# Editing a minibinder against a RusA family endodeoxyribonuclease

The target was a RusA family crossover junction endodeoxyribonuclease from Eubacteriales.

Target sequence: MEAKFTIPGRAIPKARPRVTRAGYAYTPRTTQQFEQLVRIAYKNQCGNFEFPKGAPLLMNIEFCFEPPKSWPKQKREKAIQRKKYPTARPDLDNLWKAVADALNGIAYNDDSQIVAVTCRKVYGEKYRSNVQIATLNY

Starting binder sequence: QDYYEIKDPGVRRALRRLIRLLRRKDEDMRKFNPDGGYSPSEAEALVAAYAEYYLSEEERERIYRLFEEGRYEEALEAFIEAYERQ

Folding the sequences together gives this model.
Amino acid sequence: MEAKFTIPGRAIPKARPRVTRAGYAYTPRTTQQFEQLVRIAYKNQCGNFEFPKGAPLLMNIEFCFEPPKSWPKQKREKAIQRKKYPTARPDLDNLWKAVADALNGIAYNDDSQIVAVTCRKVYGEKYRSNVQIATLNY
Amino acid sequence: QDYYEIKDPGVRRALRRLIRLLRRKDEDMRKFNPDGGYSPSEAEALVAAYAEYYLSEEERERIYRLFEEGRYEEALEAFIEAYERQ
């Protein structure tokens, strides 16, 4: 079983919940916006498909970033050609966590079902994230 | 309330215009349904995907404030106008 979809726009990493002076935990607005974008991208491209409860899942993600606008044209072109890779923040682990958390109760019952993740950050012509979720073959 | 599908006809018309605009400018939006049901938080997420990159901080903050105030049609129209100028 397999689901594939593309998230338009810049990927935002999962932020640690912040705690107010009153002790409430909350998620920053930008993280909330990205998680909702993941959900609507899934719904529009995969519909109501849900992986079986308890099924072990693989998740593959390619996070595409635009090269910084401040870079000279030749440097930007080399980056798009995969001759340079994004080595600054955000960190991959926080990026895939944001995607996985967003799909709880939508693509699968719980992201604990994900037993393997392969992901990478690359430069490309535009911001996007390519996501594949599949049942583990055994 | 922000998670329930928008029913207001004016807001739905603005959403349809938004998604058609995004589909014209970004092939990654081609499968998004202009006639689909969207909540206010989903509408804001679609706007944010582009506003964070293409709009000034002042334009973004104004639009986000309109979303916070529940003025969804105004927020969407403001984004459409600003993004079409790009």

All structures and binding effects described here were predicted, and none were measured.

## Design 1: E44Y

The predicted affinity conferred by E44Y trailed that of the starting design. Glu44, in the binder's second helix, had formed a salt bridge with target Arg29 and a hydrogen bond to target Gln33. Tyrosine only packed against Gln33, while Arg29 paired with binder Glu61 instead. A neutral ring was apparently a poor substitute for a carboxylate that served two polar partners, and the edit was dropped.

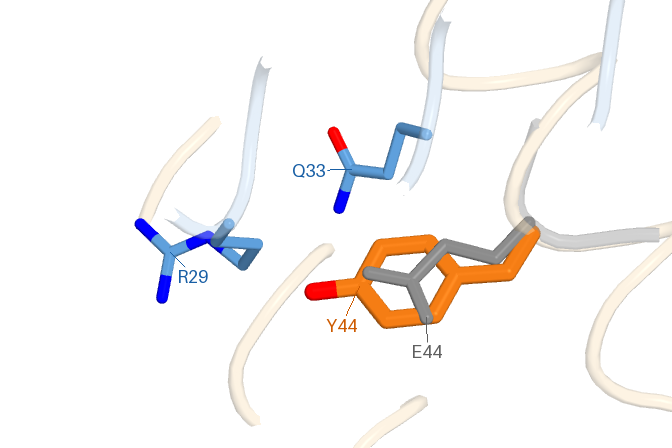
E44Y, with the old side chain in gray, the new one in orange, and target Arg29 and Gln33 in blue. Each close-up shows one of several predicted models, with close polar atoms joined by dashes; the text goes by what most predictions agree on, which may be fewer bonds.

## Design 2: D26E

The D26E variant's modelled grip on the target was tighter than before. At this binder loop position, both aspartate and glutamate formed a salt bridge with target Lys126, so the contact changes lay elsewhere. Binder Asp28 and Tyr50 gained packing against target Pro8, and binder Glu52 paired with target Arg10. Meanwhile, binder Glu27 and Asp28 lost their respective salt bridges to target Arg128 and Lys126, and binder Ala48 left target Gln33.

Glutamate's extra methylene may have let the loop settle differently while keeping its charge pair. D26E was carried forward in the new best design so far.

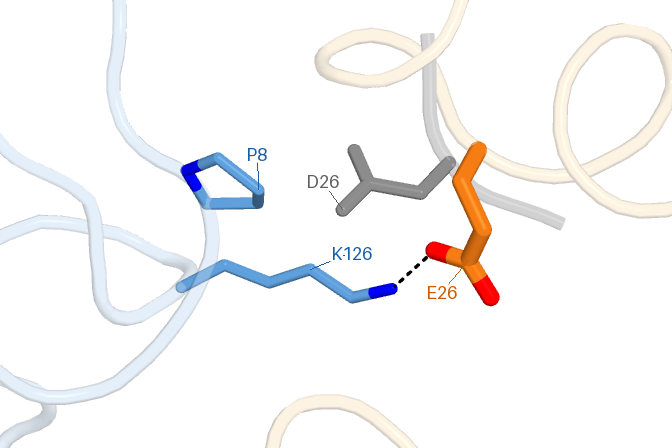
D26E beside target Pro8 and Lys126.

## Design 3: E44R

In the E44R variant, the binder's predicted hold on the target was far weaker than in the best design so far. Binder Glu44 had paired with target Arg29, and the edit reversed its charge. No reliable bound arrangement emerged, so the new contacts were unknown, but repulsion between the two arginines was a plausible cause. Glutamate stayed.

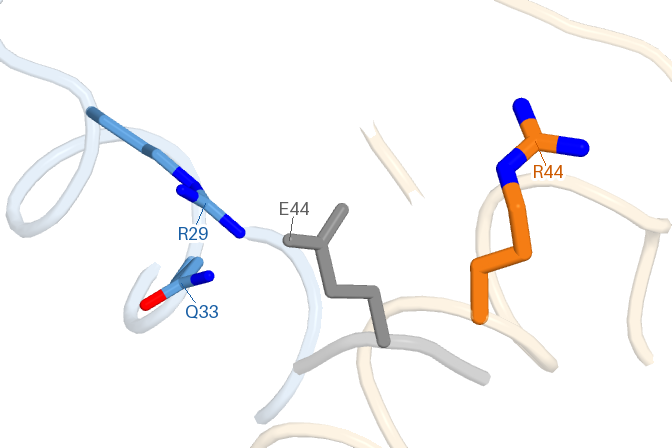
E44R overlaid on the earlier design's pose, near target Arg29 and Gln33.

## Design 4: Y50K

When Y50K was introduced, the computed verdict for binding was severe impairment. Tyr50, in the binder's second helix, had rested against target Pro8, which lysine only grazed. Binder Asp28 also lost its packing on Pro8, and target Lys126 lost both its salt bridge with binder Glu26 and a hydrogen bond from binder Tyr54.

Aromatic rings offer proline a broad face to lie against. A flexible, charged chain probably could not supply the same fit, and the edit was discarded.

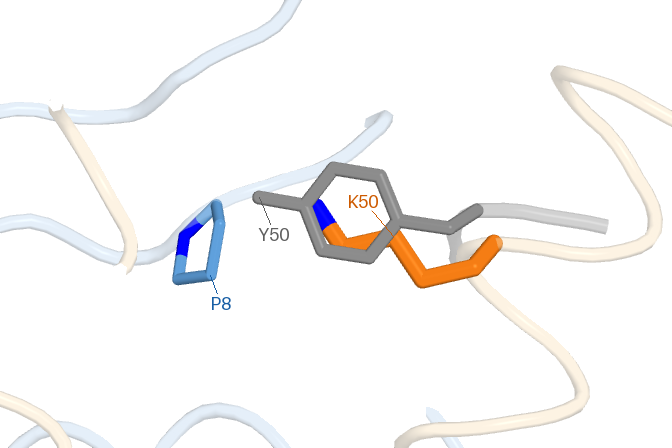
Y50K next to target Pro8.

## Design 5: E42Y

Against the target, E42Y made for a much worse predicted binder. Glu42, in the binder's second helix, had packed against target Gln36 and Ile40 and formed a salt bridge with target Lys43. The variant could not be placed on the target with confidence. Tyrosine removed the negative charge and added bulk, and either might have been responsible. The edit was not kept.

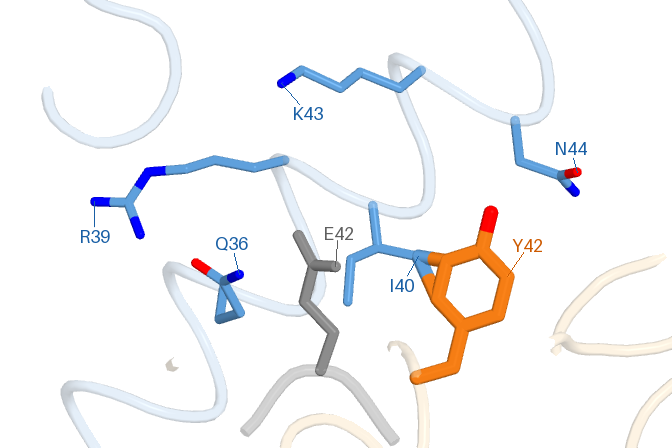
E42Y among target Gln36, Arg39, Ile40, Lys43 and Asn44.

## Design 6: A45V

A45V greatly weakened predicted binding to the target. Ala45, in the binder's second helix, had sat against Gln33 and Leu37 on a target helix. With valine, the model gave no dependable complex. Closely packed helices leave little room for two more methyl groups, and valine also favors helices less than alanine does, so crowding or helix strain may have been to blame. Alanine was retained.

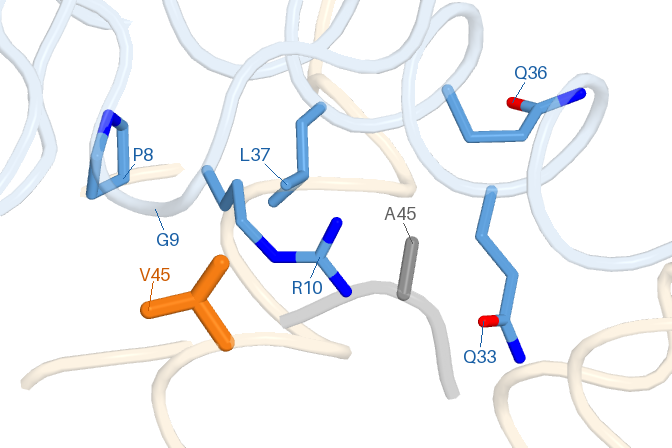
A45V placed on the earlier design's pose, with target residues including Gln33, Gln36 and Leu37.

## Design 7: E42D

The computed affinity conferred by E42D exceeded that of the best design so far. Binder Asp42 kept the packing against target Ile40 and made a hydrogen bond to target Gln36, where glutamate had only packed. The salt bridge with target Lys43 disappeared.

Contacts also shifted around it. Binder Glu44 and Ala48 took over from Ala45 in packing against target Gln33, binder Glu52 replaced Tyr53 against target Tyr127, and binder Tyr54 lost its hydrogen bond to target Lys126. The shorter acid may have seated the helix well enough to outweigh a lost charge pair. E42D joined D26E in the best design so far.

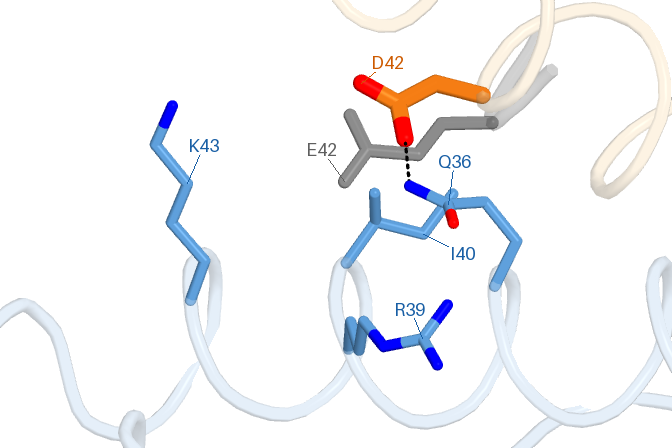
E42D with target Gln36, Arg39, Ile40 and Lys43.

## Design 8: Y64E

The Y64E variant's predicted grip was far looser than before. Tyr64, in the binder's third helix, had packed against target Arg29 and Gln33 and made a backbone hydrogen bond to Arg29. Glutamate found no lasting contact, and the binder shifted on the target, breaking the salt bridge between binder Glu68 and Arg29.

An acid near an arginine can look attractive, but the ring's packing seemed to matter more here than an added charge. Tyrosine stayed.

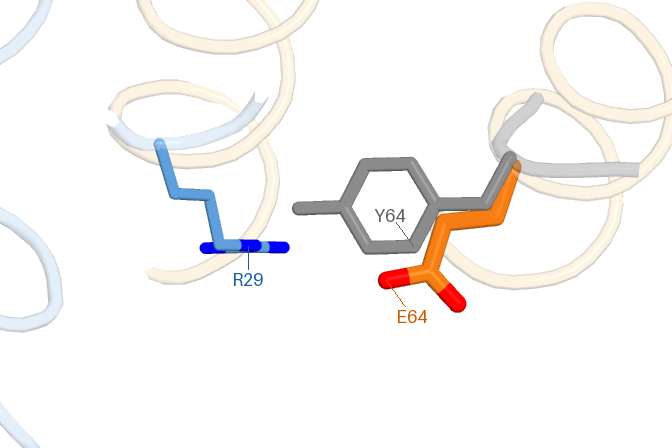
Y64E near target Arg29, with the old binder overlaid on the new pose.

## Design 9: S39Q

In the S39Q variant, the binder's hold on the target was expected to be much weaker. Ser39, in a binder loop, had only brushed target Gln36, and the variant had no trustworthy placement. The contacts did not explain so large an effect. Serine just ahead of a helix often stabilizes its first turn, so a role in the binder's own shape was possible. The edit was set aside.

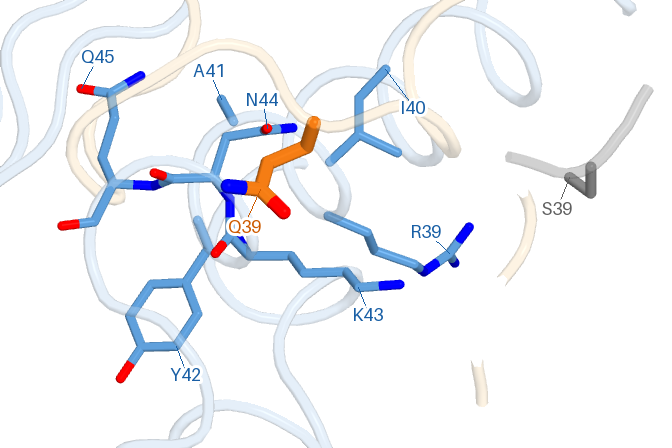
S39Q superimposed on the earlier design's pose, alongside target residues Arg39 through Gln45.

## Design 10: Y50F

With Y50F, the predicted verdict for binding was a large impairment. Binder Tyr50 had packed against target Pro8, and phenylalanine kept the ring while removing only the hydroxyl. Even so, no convincing complex was found.

The Pro8 contact alone did not account for this. Taken with Y50K, the result suggested that the position needed the whole tyrosine, perhaps because the hydroxyl supported the local structure. Tyr50 was retained.

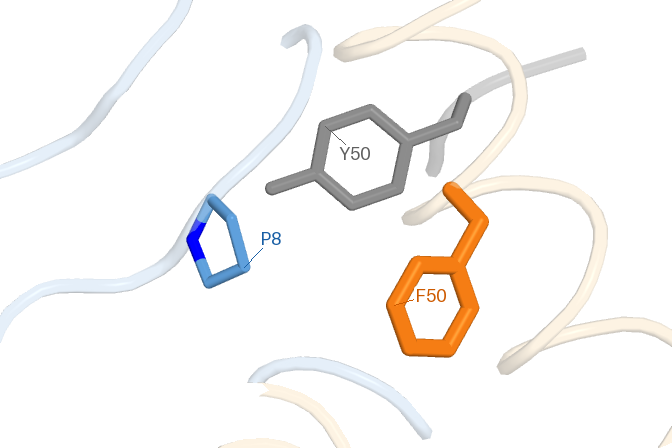
Y50F beside target Pro8.

## Design 11: F32S

F32S made for a far worse binder in the predictions. From a binder loop, Phe32 had reached target Pro8, Ile40, Ala41 and Asn44, spanning a target loop and the neighboring helix. The serine variant's position on the target was uncertain. A small polar side chain presumably could not cover this largely nonpolar patch, and the edit was dropped.

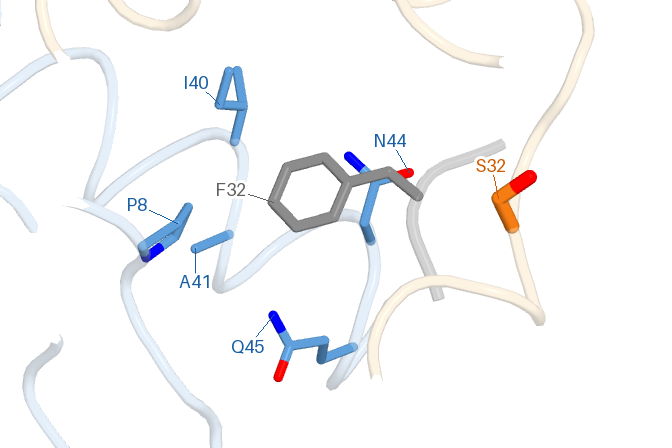
F32S on the earlier design's pose, with target Pro8, Ile40, Ala41, Asn44 and Gln45.

## Design 12: E44D

E44D sharply weakened modelled binding to the target. In the best design so far, binder Glu44 paired with target Arg29 and both hydrogen-bonded to and packed against target Gln33. Aspartate preserved the charge, yet yielded no reliable pose.

Being one methylene shorter, it may have held that charge where neither partner could satisfy it. The same substitution had helped at binder position 42, which showed how much a conservative edit depends on its surroundings. Glu44 remained.

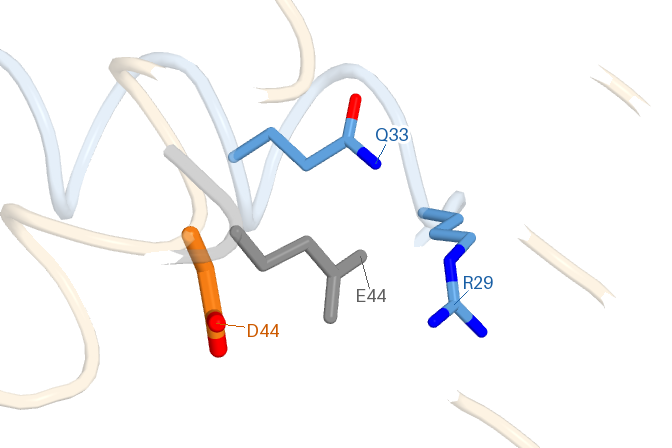
E44D overlaid on the earlier design's pose, beside target Arg29 and Gln33.

## Design 13: M29A

The predicted affinity conferred by M29A fell far below that of the best design so far. Binder Met29, in a loop, had made only glancing contact with target Pro8 in that design, and the alanine variant could not be confidently positioned. So faint a contact did not explain the loss, although methionine might have braced the loop carrying binder Asp28 and Phe32. The edit was discarded.

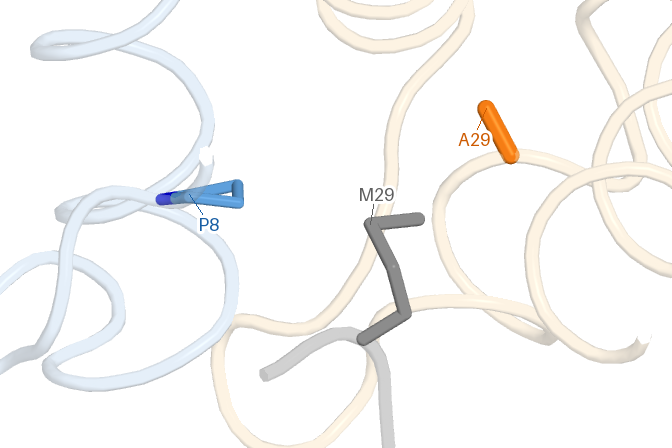
M29A placed on the earlier design's pose, near target Pro8.

## Design 14: Y3H

The Y3H variant's computed grip on the target was much looser than before. Tyr3, in a loop near the binder's N-terminus, had lain against target Gln36. Histidine hardly reached that residue, and binder Glu44 lost its packing against target Gln33. The smaller, more polar ring probably covered this part of the target helix less well, though the contact changes were modest for such a drop. Tyrosine was kept.

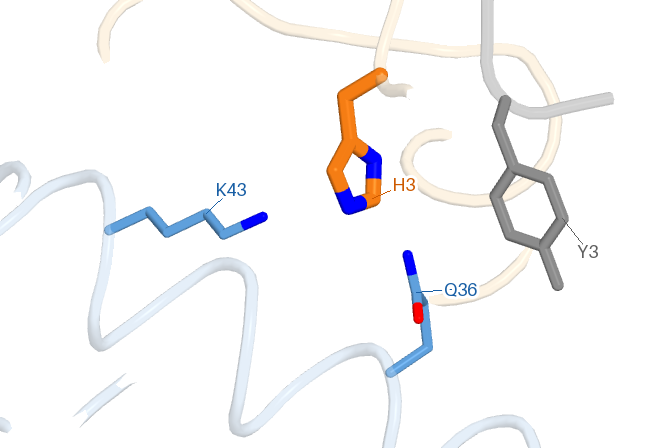
Y3H with target Gln36 and Lys43, the old binder superimposed on the new pose.

## Design 15: E44A

In the E44A variant, the binder's predicted hold on the target was weaker. Alanine gave up the salt bridge with target Arg29 and the hydrogen bond to target Gln33, which it only skimmed. Binder Ala45 gained packing against Gln33, while binder Tyr64 met target Tyr26 but lost its backbone hydrogen bond to Arg29.

The edit was not kept. Tyrosine, arginine, aspartate and alanine had all fallen short here, suggesting that both glutamate's charge and its reach mattered.

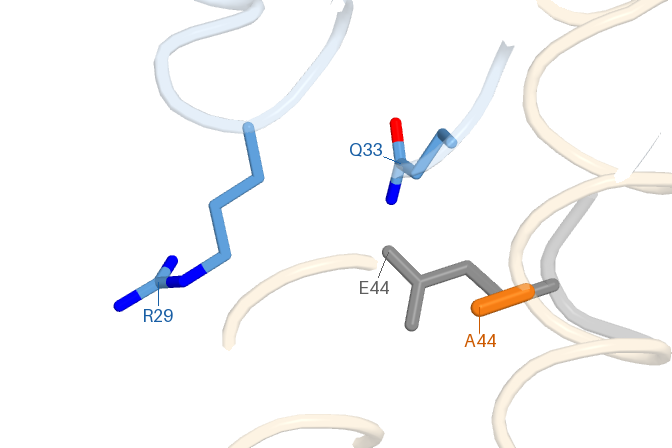
E44A next to target Arg29 and Gln33.

## Design 16: K31G

Once K31G was introduced, the modelled verdict was a severe impairment of binding. Binder Lys31 had packed against target Gln45 from a loop, whereas glycine scarcely met target Asn44 and Gln45. Binder Asp42 and Ala45 gained some packing, but binder Glu44 and Glu52 lost theirs against target Gln33 and Tyr127, respectively. Binder Tyr64 also lost its backbone hydrogen bond to target Arg29.

Glycine removes the side chain and frees the backbone, so a more mobile loop could have contributed. Lysine stayed.

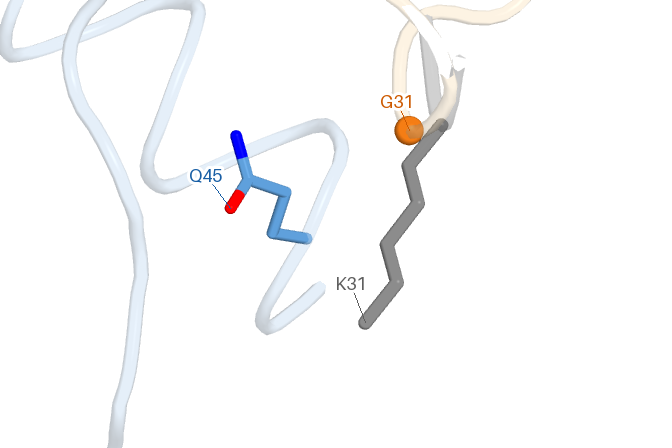
K31G beside target Gln45.

## Design 17: Y38I

Against the target, Y38I was predicted to make a much poorer binder. Tyr38, in a binder loop, had hydrogen-bonded to target Asn44. Isoleucine, shorter and with no polar group on its side chain, made no consistent contact. Binder Asp28 lost packing against target Pro8 and Arg128, and binder Lys31 came away from target Gln45, suggesting a wider disturbance of the loop.

New hydrogen bonds from binder Ser41 to target Gln36 and from binder Tyr53 to the backbone of target Gly9 did not compensate, and the edit was dropped.

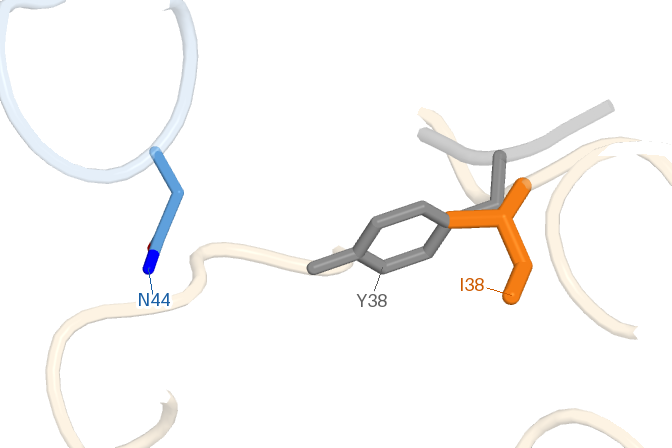
Y38I near target Asn44.

## The final design

The best design overall was Design 7, which carried D26E and E42D. Its predicted binding was far better than that of the starting design, and its interface was modelled with confidence.

Final binder sequence: QDYYEIKDPGVRRALRRLIRLLRRKEEDMRKFNPDGGYSPSDAEALVAAYAEYYLSEEERERIYRLFEEGRYEEALEAFIEAYERQ

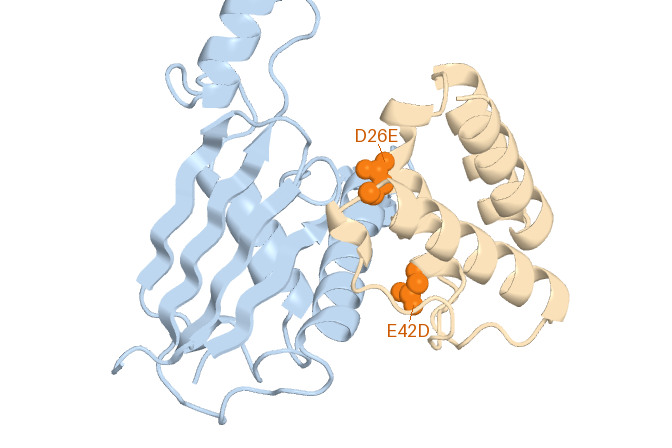
The whole final complex, with the target in pale blue, the binder in pale orange, and the side chains that differ from the start as orange spheres.

## What this target wants from a binder

The predictions favored acids of particular lengths on the binder: Glu26 facing target Lys126, Asp42 facing target Gln36 and Ile40, and Glu44 facing target Arg29 and Gln33. Binder Asp28, Glu52 and Glu68 added salt bridges to target Arg128, Arg10 and Arg29, respectively, though no edit tested them directly.

They also favored specific aromatic side chains. Binder Phe32 covered the patch around target Pro8 and Ile40. Among the binder's tyrosines, Tyr3 met target Gln36, Tyr38 hydrogen-bonded to target Asn44, Tyr50 lay on target Pro8, and Tyr64 packed against target Arg29 and Gln33. A small alanine suited binder position 45 against target Leu37, and the binder's loop did best with Met29, Lys31 and Ser39 left in place.

The changes to avoid, according to the predictions, were added bulk at binder positions 39, 42 and 45, a different charge or shorter reach at 44, trimmed side chains at 29 and 31, and replacement of those aromatic residues, even when only the hydroxyl of Tyr50 was removed.